# Mutations in a minibinder against adipose-secreted signaling protein

The target is adipose-secreted signaling protein from Amniota.

Target sequence: MVTQEKDGNFLVKVGFLKILHKYEITFLLPPVQSLGKDICAVPVPNLNLRVISITPVSEGYSVKCEYTAHKEGVLKEEMVLASETSDSTCVKVVVQARVMDRHHGTPMLLEGVRCIGAELEYDSEQSDWHGFD

Starting binder sequence: NHAEAEDEAAVEAAGGPNLSRLDRRLMRTFFRMMREGNEVLKRNRGAIPIWMRMVRMMMKETKSQELLSMLQDLLEHLQAMQ

Predicted structure:
């Protein structure tokens, strides 16, 4: 579910995700006139949200990203999209999920959200995840 | 049994000692819906409106702000599935 805020930035609600799982998320953004057709993700050192591709389509932009549910509760991760032809124009996209604990079962997934794996390694790696954030 | 142990562990992880008896029951129901919803709602999409009604009822009864927030998110999720 995609909402554009008054400042032109986007909020993408991707629903419920399972803690320490990784997801491929595809969503559609409406066209932004100031960005034009050719947009790209600004490189940001964020291990938990990685833009895989941005494809111009007739309805705007199809964005595919990899999202790591690393923290329980309401999780917000940001990407910045910019025009390839204009350095002064960019738009922030916040990808928001509610991340459920591992004992809460398998969350229902929205269209465009696909689980691609678990980050759970084993008992010792699991302790590290609880200690971060 | 196993399902009850999972529900109780989930309530405990969500802050269980501070919940009223009613809100603990509602929290367990919420986690059961999350665990079972994938199977039930994919097989029978006609159940979606029924689940939405249940969620709205739970939202009216809970005094937990955390559970209310989760129920609101679940309601939006169910609306998006329709």
């Amino acid at each position: 579910m995609v909402t554009q805020e008054k400042d032109g930035n986007f909020l993408v609600k991707v629903g419920f995700l399972k803690i320490l799982h990784k997801y491929e998320i595809t969503f559609l953004l409406p066209p932004v006139q100031s960005l034009g057709k050719d947009i790209c993700a600004v490189p940001v050192p964020n291990l938990n949200l990685r833009v895989i591709s941005i494809t111009p389509v007739s309805e705007g932009y199809s964005v595919k990203c990899e999202y790591t549910a690393h923290k329980e509760g309401v999780l917000k991760e940001e990407m910045v999209l910019a025009s390839e032809t204009s350095d002064s124009t960019c738009v922030k996209v916040v990808v928001q999920a509610r991340v459920m604990d591992r004992h809460h079962g398998t969350p229902m997934l929205l269209e465009g959200v696909r689980c691609i794996g678990a980050e759970l390694e084993y008992d010792s790696e699991q302790s590290d995840w609880h200690g971060f954030d | 049994n196993h399902a009850e142990a999972e529900d109780e562990a989930a309530v405990e992880a969500a802050g269980g000692p501070n919940l009223s008896r009613l809100d603990r029951r509602l929290m367990r129901t919420f986690f059961r819906m999350m665990r079972e919803g994938n199977e039930v709602l994919k097989r029978n999409r006609g159940a979606i409106p029924i689940w939405m009604r249940m969620v709205r009822m739970m939202m009216k009864e809970t005094k937990s702000q955390e559970l209310l927030s989760m129920l609101q998110d679940l309601l939006e999720h169910l609306q998006a599935m329709q």

All structures and changes in binding described here are computed predictions, not measurements.

## 1. Phe31Met/Leu74Gln

With Phe31Met/Leu74Gln in the binder, predicted affinity falls. In the starting design, Phe31 on helix 2 lies against target Met100 and His104, and Leu74 on helix 4 against target Phe16. The candidate cannot be placed reliably, so its contacts are unknown. Losing an aromatic ring or putting a polar amide beside Phe16 could each be costly, and the two are not separated here.

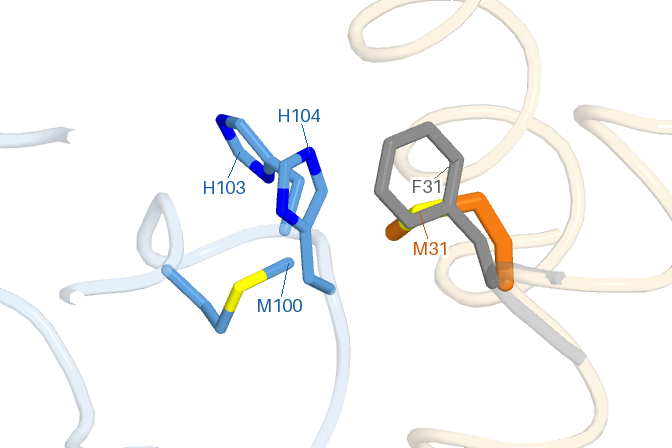
Phe31Met, overlaid on the earlier design's pose, near target Met100, His103 and His104, with the old side chain gray, the new one orange and target residues blue. In every panel, a dashed line is a polar contact in that particular model; some don't hold up in repeat predictions, and the text doesn't count them.

## 2. Arg35Glu/Leu74Phe

Arg35Glu/Leu74Phe leaves predicted affinity about the same. Binder Arg35 rests against target Gly105, which the shorter, oppositely charged glutamate only grazes. Phe74 keeps the leucine's contact with target Phe16 and also reaches Pro107. Position 74 appears to have room for a larger hydrophobic group, although the two effects could offset each other. The starting design remains the parent sequence.

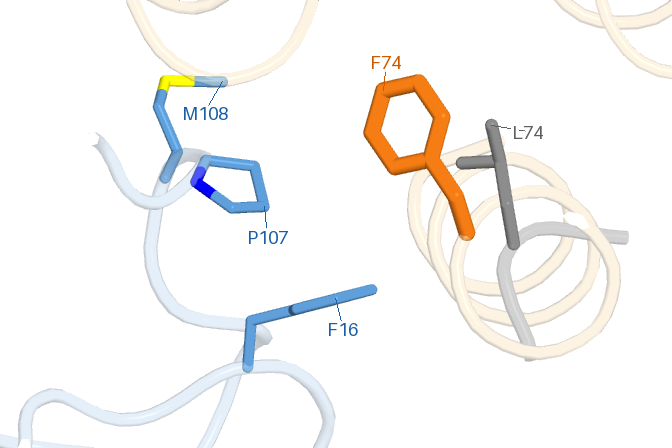
Leu74Phe with target Phe16, Pro107 and Met108.

## 3. Phe31Val/Met70Phe

The predicted effect of Phe31Val/Met70Phe is neutral. The small valine gives up the ring's packing against target Met100 and His104 and merely brushes His103 and His104. On binder helix 4, Phe70 retains the methionine's contact with target Arg98 and adds Met100. Coverage of Met100 thus passes from one helix to the other, which may explain the balance. Neither mutation is kept.

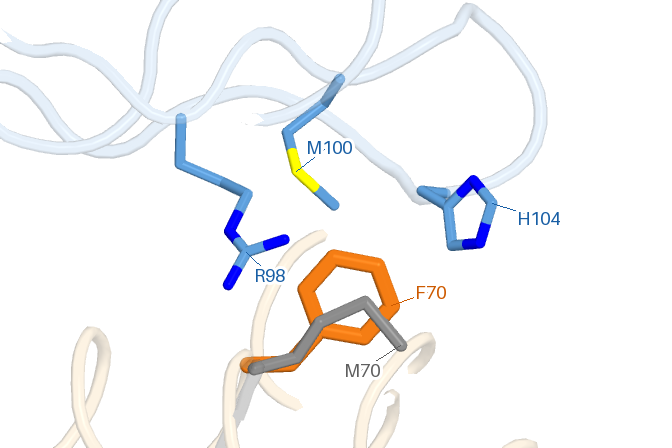
Met70Phe with target Arg98, Met100 and His104.

## 4. Phe30Ser

Phe30Ser is expected to hurt binding. Binder Phe30, on helix 2, covers Phe16 and Met100, hydrophobic residues on the target's strands. With serine in its place, no dependable binding geometry emerges. A small polar side chain probably leaves this patch poorly covered, and it may also weaken the packing between the binder's own helices.

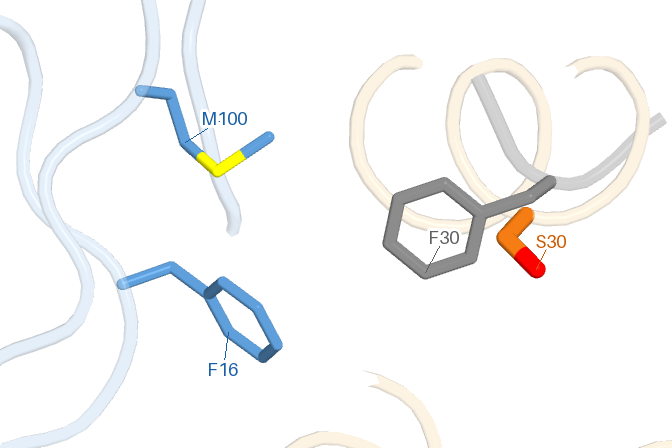
Phe30Ser with target Phe16 and Met100.

## 5. Gln65Lys/His77Met

For Gln65Lys/His77Met, predicted affinity is essentially unchanged. Neither side chain at binder position 65 engages the target consistently. His77 lies against target Phe16, Met108, Leu109 and Leu110 and forms a hydrogen bond to the Met108 backbone. Methionine preserves the packing without that bond, suggesting that a polar group is dispensable at this largely hydrophobic site. The parent sequence stands.

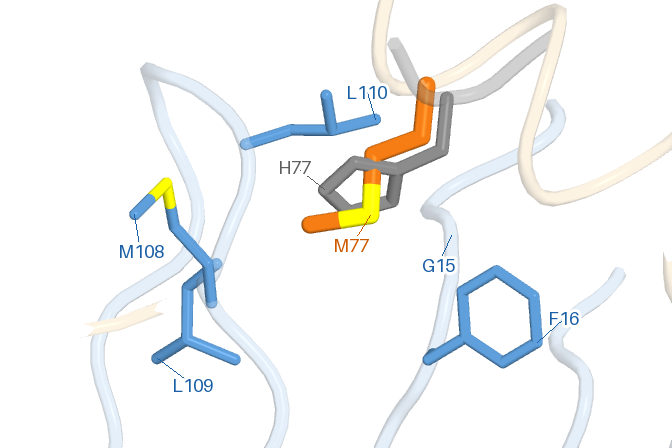
His77Met with target Gly15, Phe16, Met108, Leu109 and Leu110.

## 6. His77Val

Predicted affinity rises with His77Val. Valine keeps the contacts with target Phe16 and Leu110 while giving up Met108, Leu109 and the backbone hydrogen bond. Since the longer, equally nonpolar methionine brought no gain in candidate 5, compactness may be what matters: a short side chain could let helix 4 settle more comfortably against the target. This candidate becomes the parent sequence.

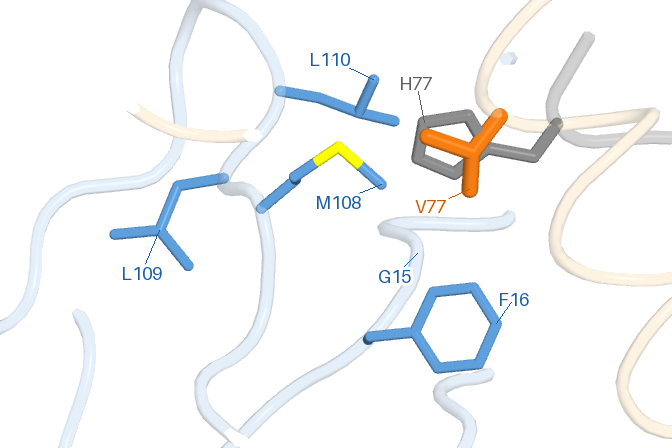
His77Val with target Gly15, Phe16, Met108, Leu109 and Leu110.

## 7. Ala5Trp/Met70Asp

Ala5Trp/Met70Asp is computed to be strongly unfavorable. In the parent sequence, Ala5 on helix 1 has only a glancing contact with target Trp129, and Met70 lies along target Arg98. The candidate's position on the target is uncertain. Aspartate might seem a good partner for arginine, but it removes nonpolar surface and adds a negative charge close to binder Asp73. The bulky tryptophan could also be responsible.

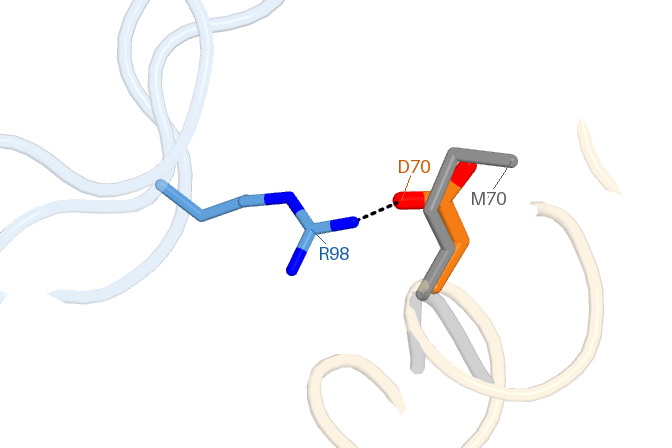
Met70Asp with target Arg98.

## 8. Asp73Glu

The predicted effect of Asp73Glu is negative. Binder Asp73 sits against target Phe16 and forms a salt bridge with Arg98. Glutamate retains both interactions and adds packing against Arg98, so no lost contact accounts for the decline. The shorter aspartate may hold its charge at the appropriate distance with less strain or less loss of flexibility.

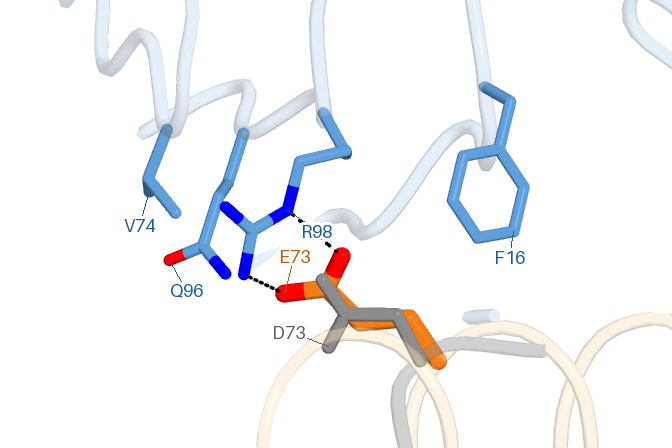
Binder Asp73Glu with target Phe16, Val74, Gln96 and Arg98.

## 9. Phe31Leu

Phe31Leu makes little difference to predicted affinity. Leucine stays against target His104 but no longer reaches Met100. An aromatic ring therefore seems unnecessary at binder position 31, where a medium-sized aliphatic side chain serves about as well. The parent sequence keeps its phenylalanine.

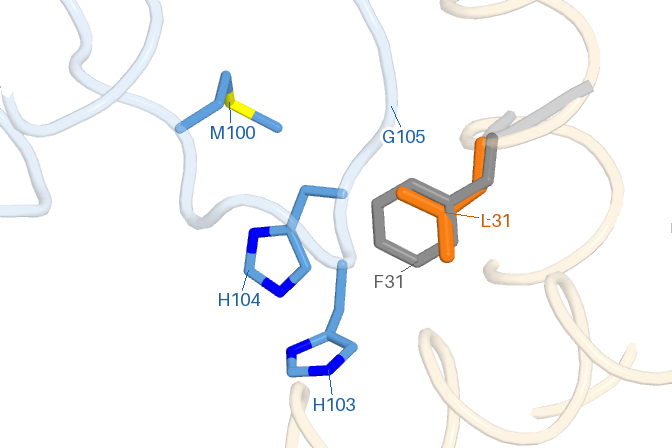
Phe31Leu with target Met100, His103, His104 and Gly105.

## 10. Ala5Val/Phe30Tyr

Ala5Val/Phe30Tyr is computed to be neutral. The faint contact between binder position 5 and target Trp129 disappears. Phe30 lies firmly against target Phe16 in the parent sequence, whereas tyrosine only skims Phe16 and Arg98. Set beside the serine result, this suggests that keeping a large ring at position 30 matters more than its exact placement. Neither mutation is carried forward.

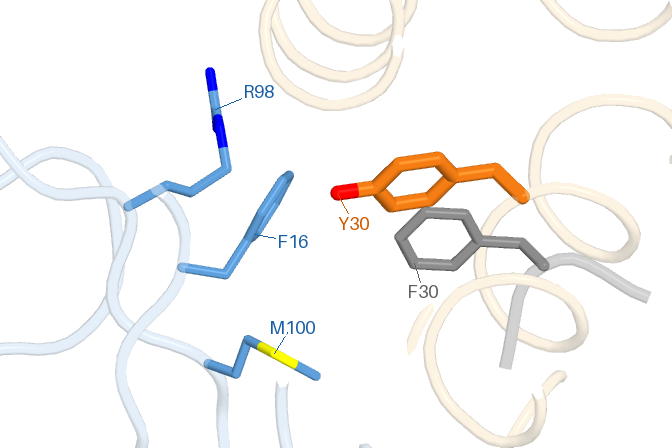
Phe30Tyr with target Phe16, Arg98 and Met100.

## 11. Asn38Gln/Glu76Arg

With Asn38Gln/Glu76Arg, predicted affinity falls sharply. In the parent sequence, Asn38 on helix 2 hydrogen-bonds to the backbone of target Pro107 and rests against Met108, while Glu76 on helix 4 forms a salt bridge with target Lys13. No trustworthy placement is obtained for the candidate. Glutamine may overshoot the backbone partner, and arginine would put like charges together, but the share of each is unknown.

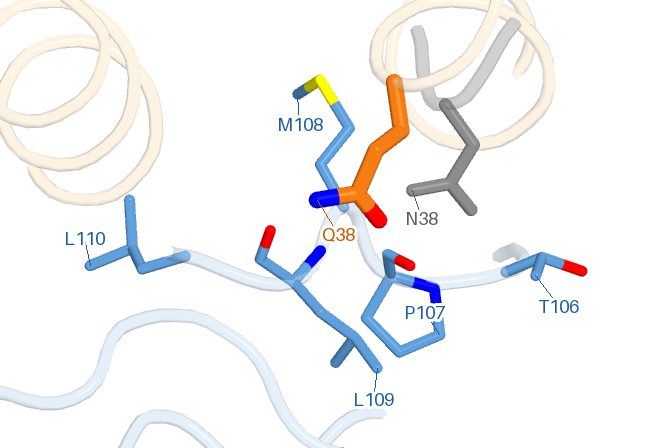
Asn38Gln, overlaid on the earlier design's pose, with target Thr106, Pro107, Met108, Leu109 and Leu110.

## 12. Leu22Arg/Lys42Ala

Leu22Arg/Lys42Ala is expected to help binding. Both positions lie on binder helix 2, and neither has a persistent contact with the target before or after mutation, so the contacts do not explain the gain. An indirect effect on the helix is possible, since both arginine and alanine suit helical structure. The mutations enter the parent sequence together.

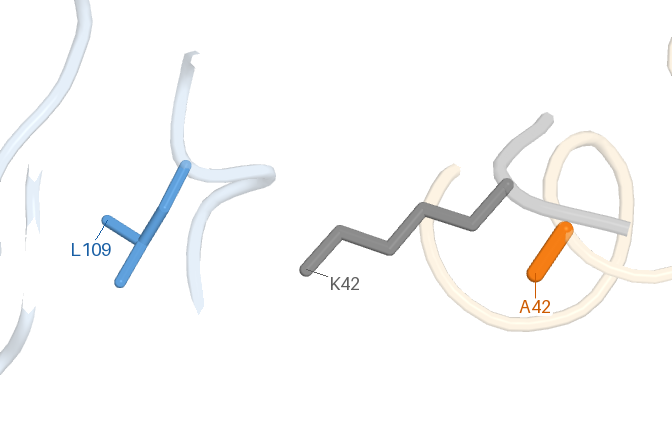
Lys42Ala with target Leu109.

## 13. Leu74Val

Predicted affinity falls when the binder carries Leu74Val. Valine still meets target Phe16, and binder Ala10 gains a contact with target His104. The shorter, β-branched side chain may fill the space beside Phe16 less well, consistent with the tolerance of phenylalanine in candidate 2. Shortening to valine, which is favorable at position 77, does not transfer to this site one helical turn away.

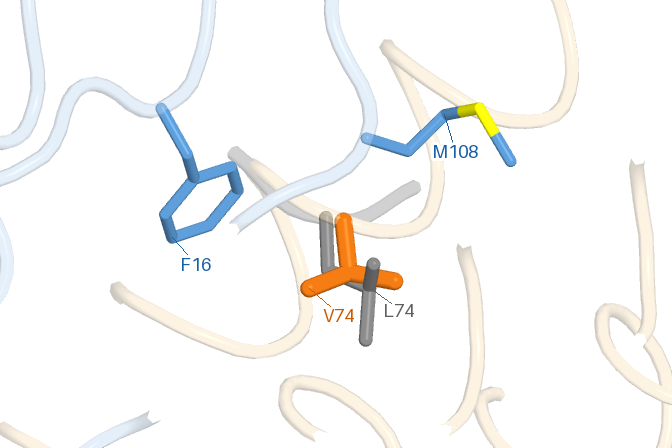
Leu74Val with target Phe16 and Met108.

## 14. Met34Tyr

The predicted effect of Met34Tyr is positive. In the parent sequence, Met34 on helix 2 contacts only target Phe16. Tyrosine keeps that contact and extends to Met100, His104 and Pro107. Its broad ring probably fills the space between the target's strands and the adjoining helix and loop more completely than methionine does. Tyr34 is carried forward.

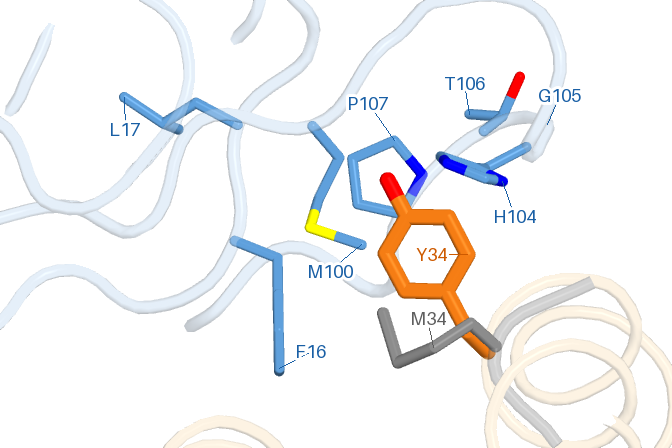
Met34Tyr with target Phe16, Leu17, Met100, His104, Gly105, Thr106 and Pro107.

## 15. Val77Phe

Val77Phe is expected to hurt binding substantially. The ring adds target Met108 to the valine's contacts with Phe16 and Leu110. Elsewhere, binder Phe30 gains target Met100, Ala80 gains Leu110, and Asn38 forms a hydrogen bond to the Met108 backbone. These additions do not explain the loss. A bulky, rigid ring may force a strained fit, in keeping with the preference for valine over histidine and methionine.

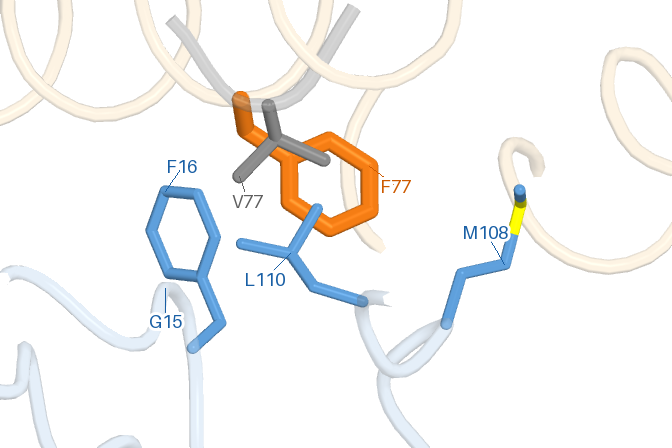
Val77Phe with target Gly15, Phe16, Met108 and Leu110.

## 16. Phe31Leu/Leu41Met

Phe31Leu/Leu41Met is computed to be favorable. Leu31 again keeps target His104 and releases Met100, which binder Met70 now contacts. Position 41 only grazes target Met108 with either side chain. Phe31Leu alone was neutral in an earlier parent sequence, so the gain could come from Met41, from a better fit of leucine next to Tyr34, or from the combination. Both mutations are retained.

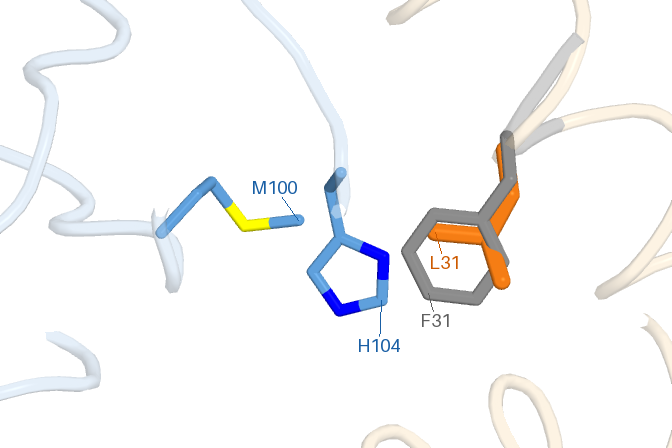
Phe31Leu with target Met100 and His104.

## 17. Asn38Gly

Asn38Gly causes a large fall in predicted affinity. In the parent sequence, Asn38 hydrogen-bonds to the backbone of target Thr106 and Pro107 and lies against Met108. Glycine loses these bonds and makes only marginal contact with Thr106 and Met108. Other contacts disappear too: binder Leu31 with target His104, Tyr34 with Gly105, and Met70 with Met100. The amide appears to anchor helix 2 to the target loop, and glycine may also destabilize the helix itself.

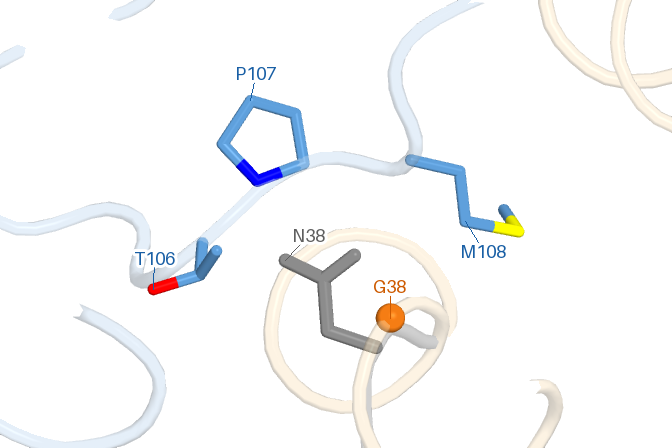
Asn38Gly with target Thr106, Pro107 and Met108.

## 18. Glu76Lys

For Glu76Lys, the predicted effect is negative. Reversing the charge removes the salt bridge with target Lys13, and the new lysine lies against target Met1 instead. That contact apparently cannot replace the ion pair. The result agrees with candidate 11, which also placed a positive charge at binder position 76.

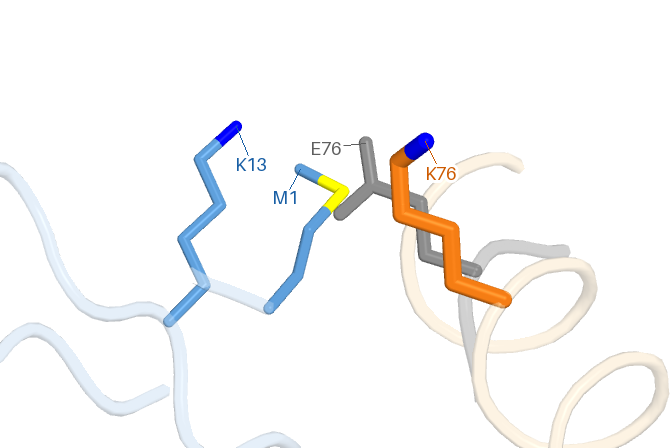
Glu76Lys with target Met1 and Lys13.

## 19. Tyr34Phe/Met70Tyr

Predicted affinity falls steeply with Tyr34Phe/Met70Tyr. Phe34 keeps target Phe16, Met100, His104 and Pro107 but loses Gly105, while Tyr70 contacts Arg98 and Met100 just as methionine does. So small a change in contacts hardly explains the result. The hydroxyl of Tyr34 may matter, or tyrosine may be poorly accommodated at position 70, even though phenylalanine was tolerated there in candidate 3. The parent sequence is unchanged.

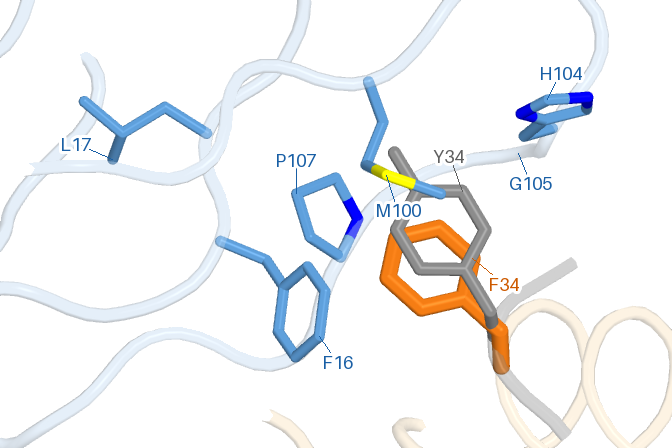
Tyr34Phe with target Phe16, Leu17, Met100, His104, Gly105 and Pro107.

## Final design and what the predictions favor

The best design is candidate 16, which carries Leu22Arg/Phe31Leu/Met34Tyr/Leu41Met/Lys42Ala/His77Val. Its predicted affinity is far higher than that of the starting design, and its interface is modelled with confidence.

Final binder sequence: NHAEAEDEAAVEAAGGPNLSRRDRRLMRTFLRMYREGNEVMARNRGAIPIWMRMVRMMMKETKSQELLSMLQDLLEVLQAMQ

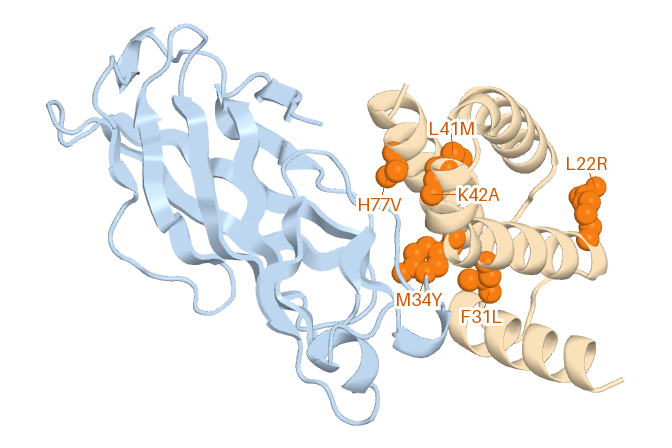
The final complex, with the target in pale blue, the binder in pale orange and side chains that differ from the starting design as orange spheres.

The predictions favor a hydrophobic surface, built from binder helices 2 and 4, around target Phe16. It calls for an aromatic ring at binder position 30, a side chain of at least leucine's size at 74, and a compact valine at 77, which also meets target Leu110. Tyrosine at 34 extends this surface from Phe16 to Met100 and the stretch from His104 to Pro107. At the margins, binder Leu31 covers target His104, Met70 lies against Arg98 and Met100, and Met81 meets Met108.

Around this core, the predictions favor well-matched polar partners. Binder Asn38 bonds to the backbone of target Thr106 and Pro107, and Glu76 pairs with target Lys13. Asp73 pairs with target Arg98, which also forms a hydrogen bond with binder Ser69.

The changes to avoid, according to the predictions, are serine at 30, glycine at 38, a longer acid at 73, valine at 74, a positive charge at 76 and phenylalanine at 77. Glutamine at 38 or 74, aspartate or tyrosine at 70, and phenylalanine at 34 are also suspect, although each appears only alongside another mutation. Additional contacts do not reliably raise predicted affinity against this target, and the size and chemistry of the side chain at each position are the better guide.